Target, phosphopantetheine adenylyltransferase from Arthrobacter sp.: MRRAVCPGSFDPIHNGHLEVIARAAGLFDEVIVAVSTNYAKKYRFPLEERIDMARETLASLRGIVVEPVGEGLLAEYCRQRGVSAIVKGLRSSSDFDYELPMATMNRQLSGVETVFLPTEGHYLHLSSTLIKEVFTLGGNVSDYVPRSVLKRLLAGESS

Starting nanobody, numbered sequentially rather than by an antibody scheme: QVQLVESGGGSAQPGGSLRLSCAVSGSISSINSVGWFRQAPGKQRELVARIHRQLDITNYADSVKGRFTISRDNGWNTVYLQSNSLKPEDSAVYYCNVKIWNPRRIGLDEYWGQGTQVTVSS

The site lies at the C-terminal end of the target sequence, where a loop spanning Gly138 to Ser142 sits between helical stretches, the later one carrying Arg147, Leu150, Lys151, Leu154 and Glu157. The nanobody meets it with CDR2 and CDR3. The structures and binding effects described here may be plausible, but all are computed and none measured. Each round mutates the reference, meaning the best design so far.

## Round 1: Gln54Val, Leu55Trp, Ile57Met

Which way does predicted affinity move with Gln54Val, Leu55Trp and Ile57Met? Steeply downward.

In the reference's CDR2, Gln54 hydrogen-bonds to the target's Asn140, Leu55 rests on its Leu150 and Lys151, and Ile57 on its Leu154 and Ala155. The variant has no reliable binding pose. Valine cannot make that side-chain hydrogen bond and tryptophan may crowd the helix, but the effects cannot be separated.

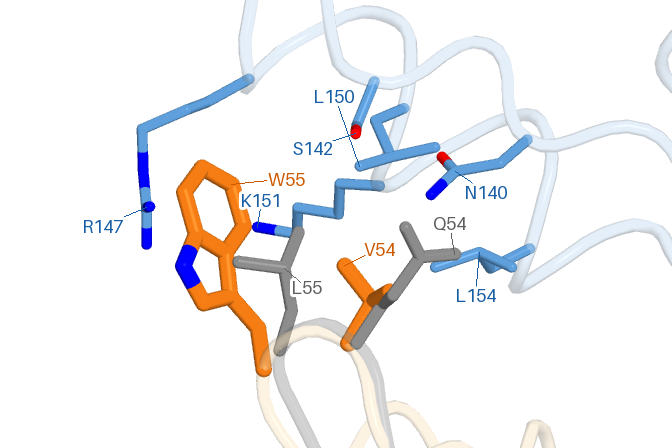
Leu55Trp and Gln54Val laid onto the reference pose near target Asn140, Leu150 and Lys151, with old side chains gray, new ones orange and target residues blue. These views use one predicted model apiece and draw its polar contacts as dashes; the description keeps to bonds found in a majority of the models.

## Round 2: Leu55Gly

Is predicted binding diminished in the Leu55Gly variant? Yes, greatly.

Glycine removes the side chain that covers the target's Leu150 and Lys151, and no convincing complex forms. With the rest of the binder unchanged, the loop probably has nothing to replace that nonpolar contact.

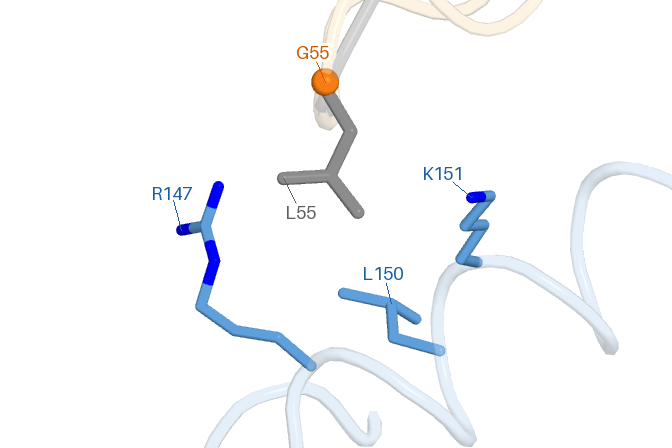
Leu55Gly laid onto the reference pose beside target Arg147, Leu150 and Lys151.

## Round 3: Ile31Leu

Is Ile31Leu bad news for binding? No, good news: predicted binding rises.

Neither residue at this CDR1 position touches the target consistently, so the contacts do not explain the gain. Moving the side chain's branch away from the backbone might change how the loop sits. Leu31 joins the reference.

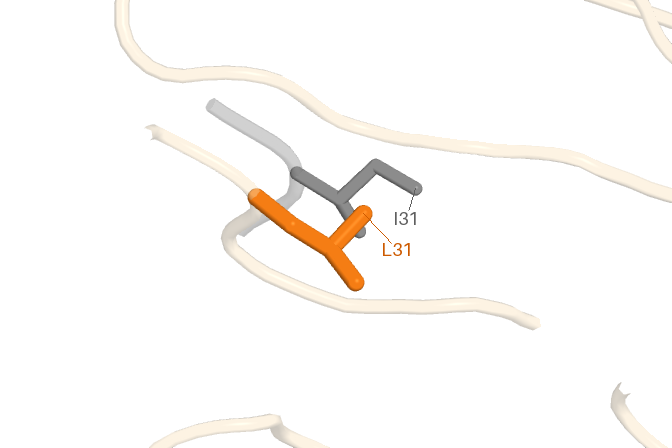
Ile31Leu, with no target residue close enough to be drawn.

## Round 4: Gln54Met

In which direction does Gln54Met take the computed affinity? A long way down.

The reference's Gln54 now hydrogen-bonds to both Asn140 and Ser142 in the target's loop. Methionine has similar reach but lacks the amide, and the variant cannot be placed with confidence. This arrangement of CDR2 seems to rely on those polar links.

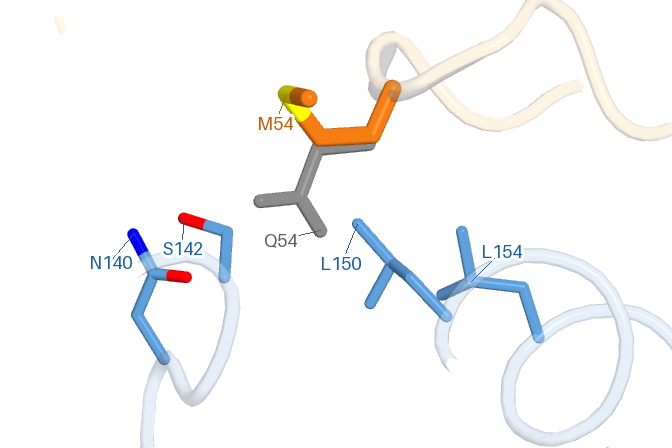
Gln54Met laid onto the reference pose near target Asn140, Ser142, Leu150 and Leu154.

## Round 5: Leu55Met, Asn59Tyr, Leu108Ser

Do Leu55Met, Asn59Tyr and Leu108Ser diminish modelled binding? Yes, severely.

The binder's Leu55 lies against the target's Arg147, Leu150 and Lys151, its Asn59 hydrogen-bonds to the Ala155 backbone, and its Leu108, in CDR3, leans on Gly138. After the mutations, the pose is uncertain. A more flexible chain at 55, a bulky ring at 59 or a smaller, polar group at 108 could each contribute.

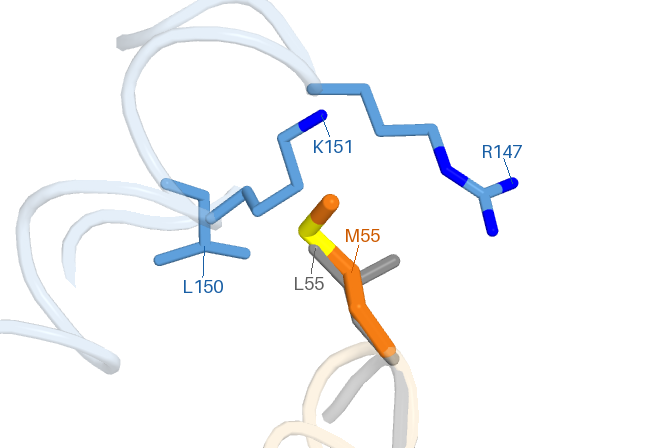
Leu55Met laid onto the reference pose beside target Arg147, Leu150 and Lys151.

## Round 6: Asn59Val, Lys99Thr, Ile106Leu

Are Asn59Val, Lys99Thr and Ile106Leu bad news? Yes, predicted binding suffers badly.

The binder's Asn59 and Lys99 hydrogen-bond to the target backbone at Ala155 and Ser159, respectively, while Ile106 only grazes Gly139. No dependable pose remains. Valine has no polar group and threonine is much shorter than lysine, so lost backbone bonds are a plausible cause, though no mutation is isolated.

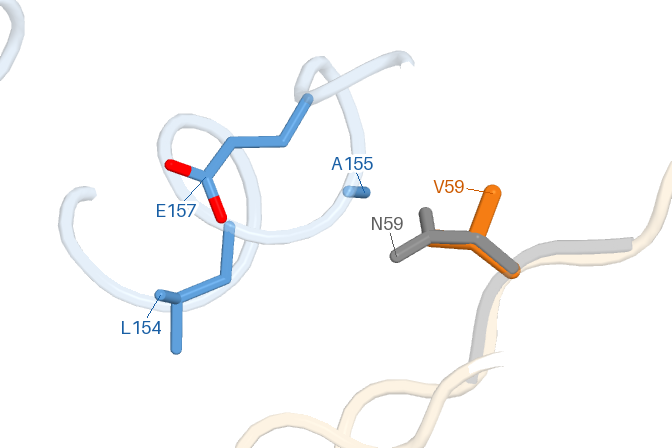
Asn59Val laid onto the reference pose near target Leu154, Ala155 and Glu157.

## Round 7: Leu55Asn

Where does predicted affinity go with Leu55Asn? Sharply downward.

Asparagine is close to leucine in size but polar, and the variant finds no clear seat on the target. The target's Leu150 and the hydrocarbon stems of Arg147 and Lys151 offer a greasy surface, which probably repays an amide poorly for shedding its water.

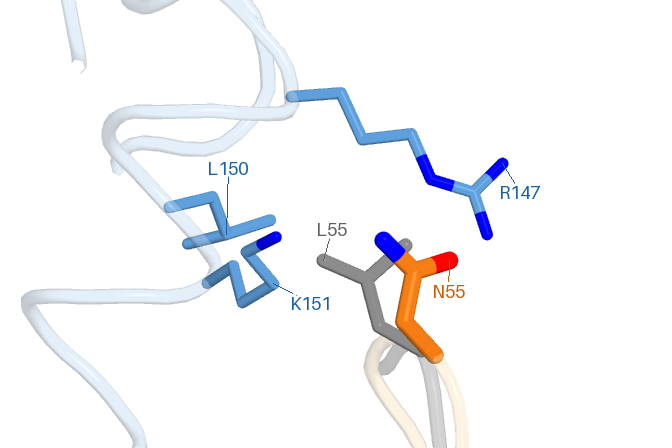
Leu55Asn laid onto the reference pose beside target Arg147, Leu150 and Lys151.

## Round 8: Leu55Ile, Ile57Lys, Ile106Phe

Is computed binding diminished with Leu55Ile, Ile57Lys and Ile106Phe? Yes, by a wide margin.

In the reference, Leu55 and Ile57 together cover the target from Arg147 to Ala155, and Ile106 brushes Gly139. The variant yields no trustworthy complex. Lysine at 57 would bring positive charge near the target's Lys151, but altered branching at 55 or extra bulk at 106 could matter too.

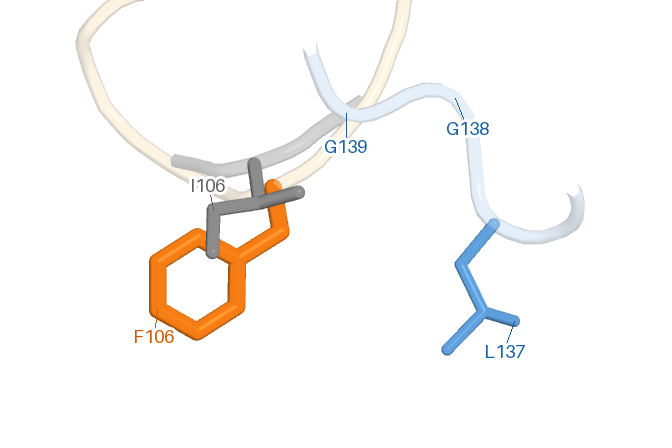
Ile106Phe laid onto the reference pose near target Leu137, Gly138 and Gly139.

## Round 9: Arg50Glu, Gly107Ile, Leu108Ile

Do Arg50Glu, Gly107Ile and Leu108Ile spell trouble? Yes, predicted binding falls heavily.

The binder's Arg50 rests on the target's Ser159 and hydrogen-bonds to its backbone. Gly107 skims the target's Leu137 and Gly138, and Leu108 sits against Gly138. The mutated binder has no well-defined pose. Glutamate may be repelled by the target's acidic Glu157, and the isoleucines may stiffen CDR3; their shares are unknown.

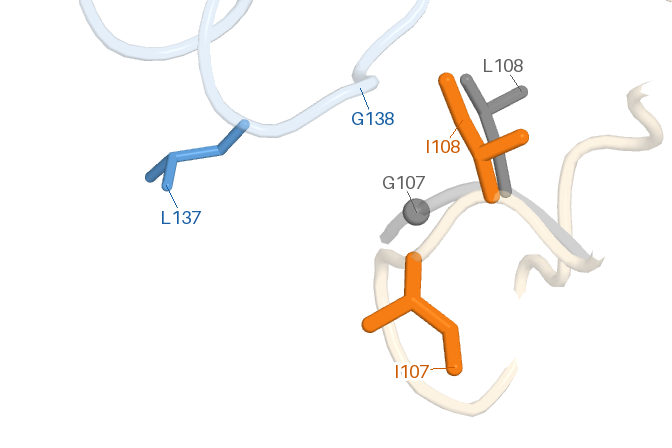
Leu108Ile and Gly107Ile laid onto the reference pose near target Leu137 and Gly138.

## Round 10: Leu55Gln

Which way does modelled affinity move with Leu55Gln? Far downward.

Glutamine reaches further than asparagine, yet it too gives no credible pose in place of leucine's contacts with the target's Arg147, Leu150 and Lys151. In this arrangement, the patch appears to prefer leucine's nonpolar surface to an amide of either length.

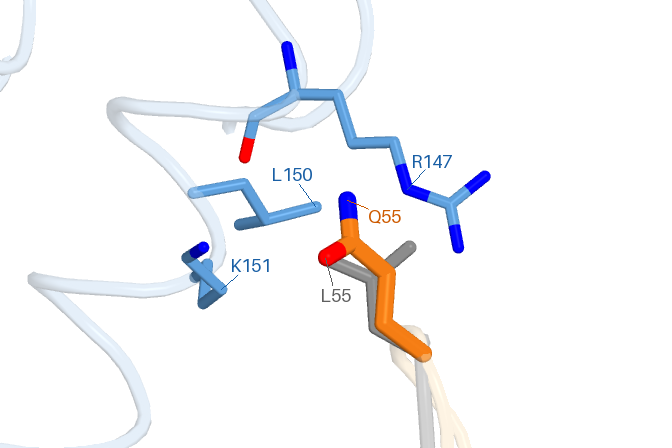
Leu55Gln laid onto the reference pose beside target Arg147, Leu150 and Lys151.

## Round 11: Asn32Arg

Is predicted binding diminished in the Asn32Arg variant? No; it is enhanced.

Asn32, in CDR1, has no lasting contact with the target, whereas the longer, positive arginine forms a salt bridge with the target's Glu157. The binder's Arg50 also gains a salt bridge to Glu157 and a hydrogen bond to its backbone, and framework Leu47 settles against Ser159. Arg50 and Lys99 give up their hydrogen bonds to the Ser159 backbone.

Pairing positive charge with Glu157 apparently outweighs those losses. Arg32 is carried forward with Leu31.

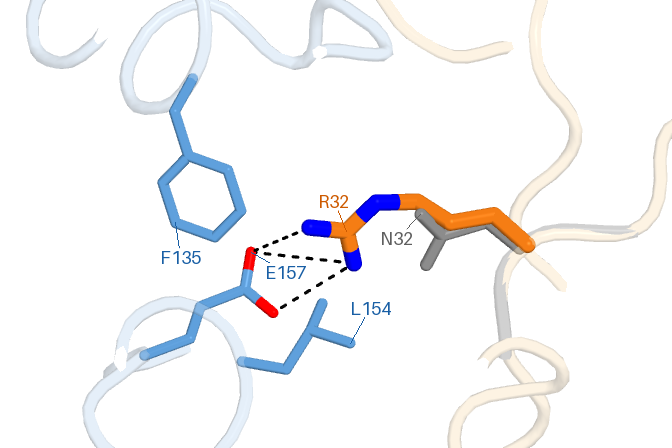
Asn32Arg with target Phe135, Leu154 and Glu157.

## Round 12: Gln54Met, Leu55Gly, Asn59His

Are Gln54Met, Leu55Gly and Asn59His bad news together? No, good news: predicted binding rises.

The pose shifts. The binder's Gln54 had hydrogen-bonded to Asn140 and Ser142 and touched Leu150; Met54 nestles against all of these and the target's Phe135. Position 55 trades leucine's packing for a hydrogen bond from the glycine backbone to the target's Arg147. Position 59 trades asparagine's bonds to the Leu154 and Ala155 backbone for histidine's contact with Ser158.

Elsewhere, the binder's Arg32 gains a hydrogen bond to the Gly138 backbone. Leu47 moves from Ser159 to Ser158, and Arg50 leaves Glu157 for Ser158 as well.

Gln54Met and Leu55Gly each lowered predicted binding when tried alone. Perhaps removing leucine lets the loop reseat so that methionine can take over the nonpolar packing. His59 and the previously added Arg32 may also be needed, so no single mutation earns the credit. All three enter the reference.

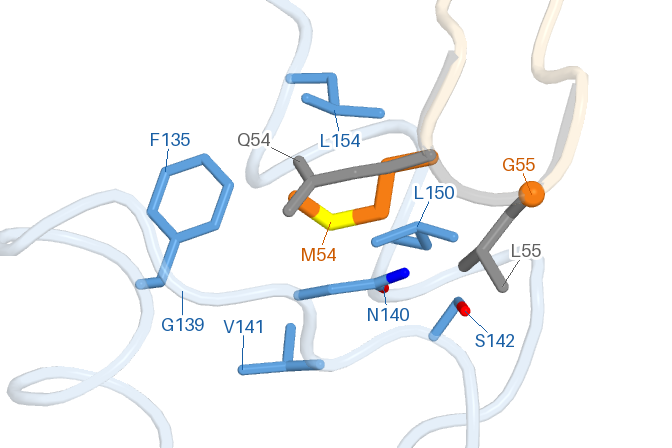
Gln54Met and Leu55Gly, with the old binder laid onto the new pose, near target Phe135, Asn140, Ser142 and Leu150.

## Round 13: Arg32Ser, Gly55Asn, Leu108Asn

In which direction do Arg32Ser, Gly55Asn and Leu108Asn move predicted affinity? Steeply down.

In the reference, Arg32 links the target's Glu157 and Gly138, Gly55 bonds to Arg147, and Leu108 now lies against Glu157. The variant's placement is unreliable. Serine cannot form the salt bridge, but either asparagine could also disturb the fit.

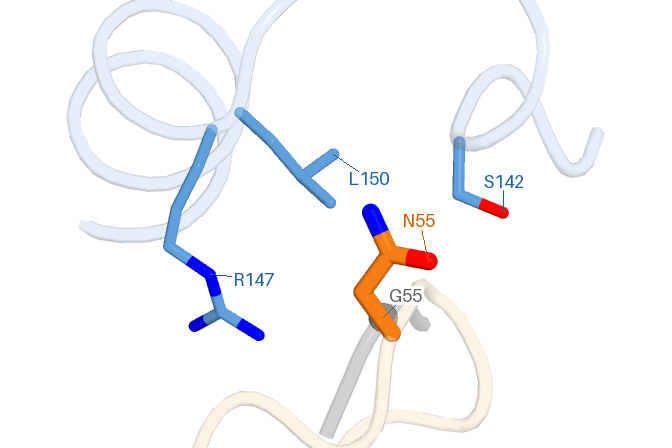
Gly55Asn with target Ser142, Arg147 and Leu150.

## Round 14: Arg32Val

Does Arg32Val diminish computed binding? Yes, drastically.

Short, uncharged valine can supply neither the salt bridge to the target's Glu157 nor the side-chain hydrogen bond to the Gly138 backbone, and no firm pose emerges. This lone mutation supports the inference that arginine's reach and charge help anchor the binder.

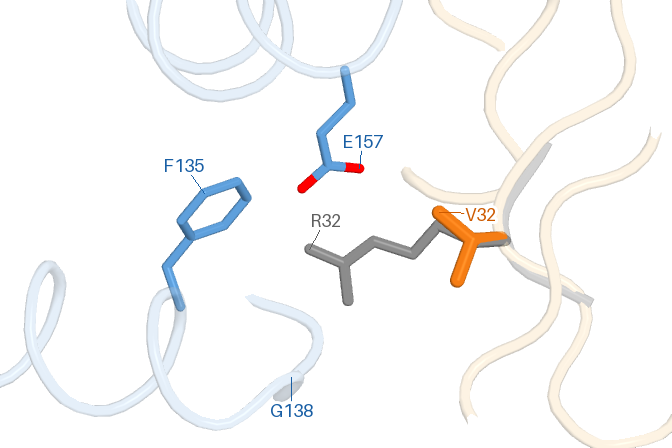
Arg32Val laid onto the reference pose near target Phe135, Gly138 and Glu157.

## Round 15: Gly55Tyr

Is Gly55Tyr bad news for binding? Yes, predicted binding suffers greatly.

The binder's Gly55 brings its backbone close enough to hydrogen-bond with the target's Arg147. With tyrosine, the complex is no longer confidently modelled. The shifted loop may lack room for a ring, or need a backbone shape that glycine adopts more easily.

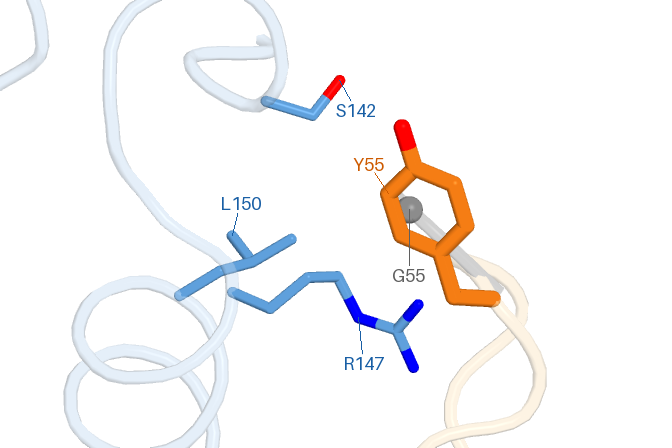
Gly55Tyr with target Ser142, Arg147 and Leu150.

## What the target wants

The best design comes from round 12 and carries Ile31Leu, Asn32Arg, Gln54Met, Leu55Gly and Asn59His. Its interface is confidently modelled, and its predicted binding is far better than the starting nanobody's.

Final sequence: QVQLVESGGGSAQPGGSLRLSCAVSGSISSLRSVGWFRQAPGKQRELVARIHRMGDITHYADSVKGRFTISRDNGWNTVYLQSNSLKPEDSAVYYCNVKIWNPRRIGLDEYWGQGTQVTVSS

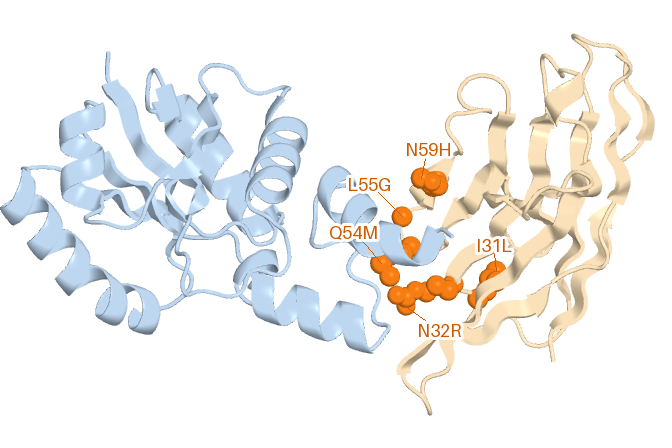
The final complex, with the target pale blue, the binder pale orange and side chains that differ from the start as orange spheres.

The predictions favor a long, positive side chain at binder position 32, with arginine reaching the target's Glu157 and Gly138. In CDR2, they favor flexible, nonpolar Met54 against the target's Phe135, Asn140, Ser142 and Leu150, paired with Gly55 beside Arg147. Leucine is preferred at 31, for reasons the contacts leave open.

The other contacts in the favored design are not tested individually. The binder's Ile57 covers the target helix from Arg147 to Leu154, His52 lies on Leu154 and Glu157, and Trp101 rests on Leu137 and Gly138. Its Phe37, Leu47, Arg50, His59, Lys99 and Leu108 gather around the target's last residues, Glu157 to Ser159, combining packing with backbone hydrogen bonds from Arg50 and Lys99.

The predictions argue against short, uncharged residues at 32, against amides or large rings at 55, and against introducing Met54 or Gly55 alone into the original CDR2. They favor those two in combination, alongside Arg32 and His59.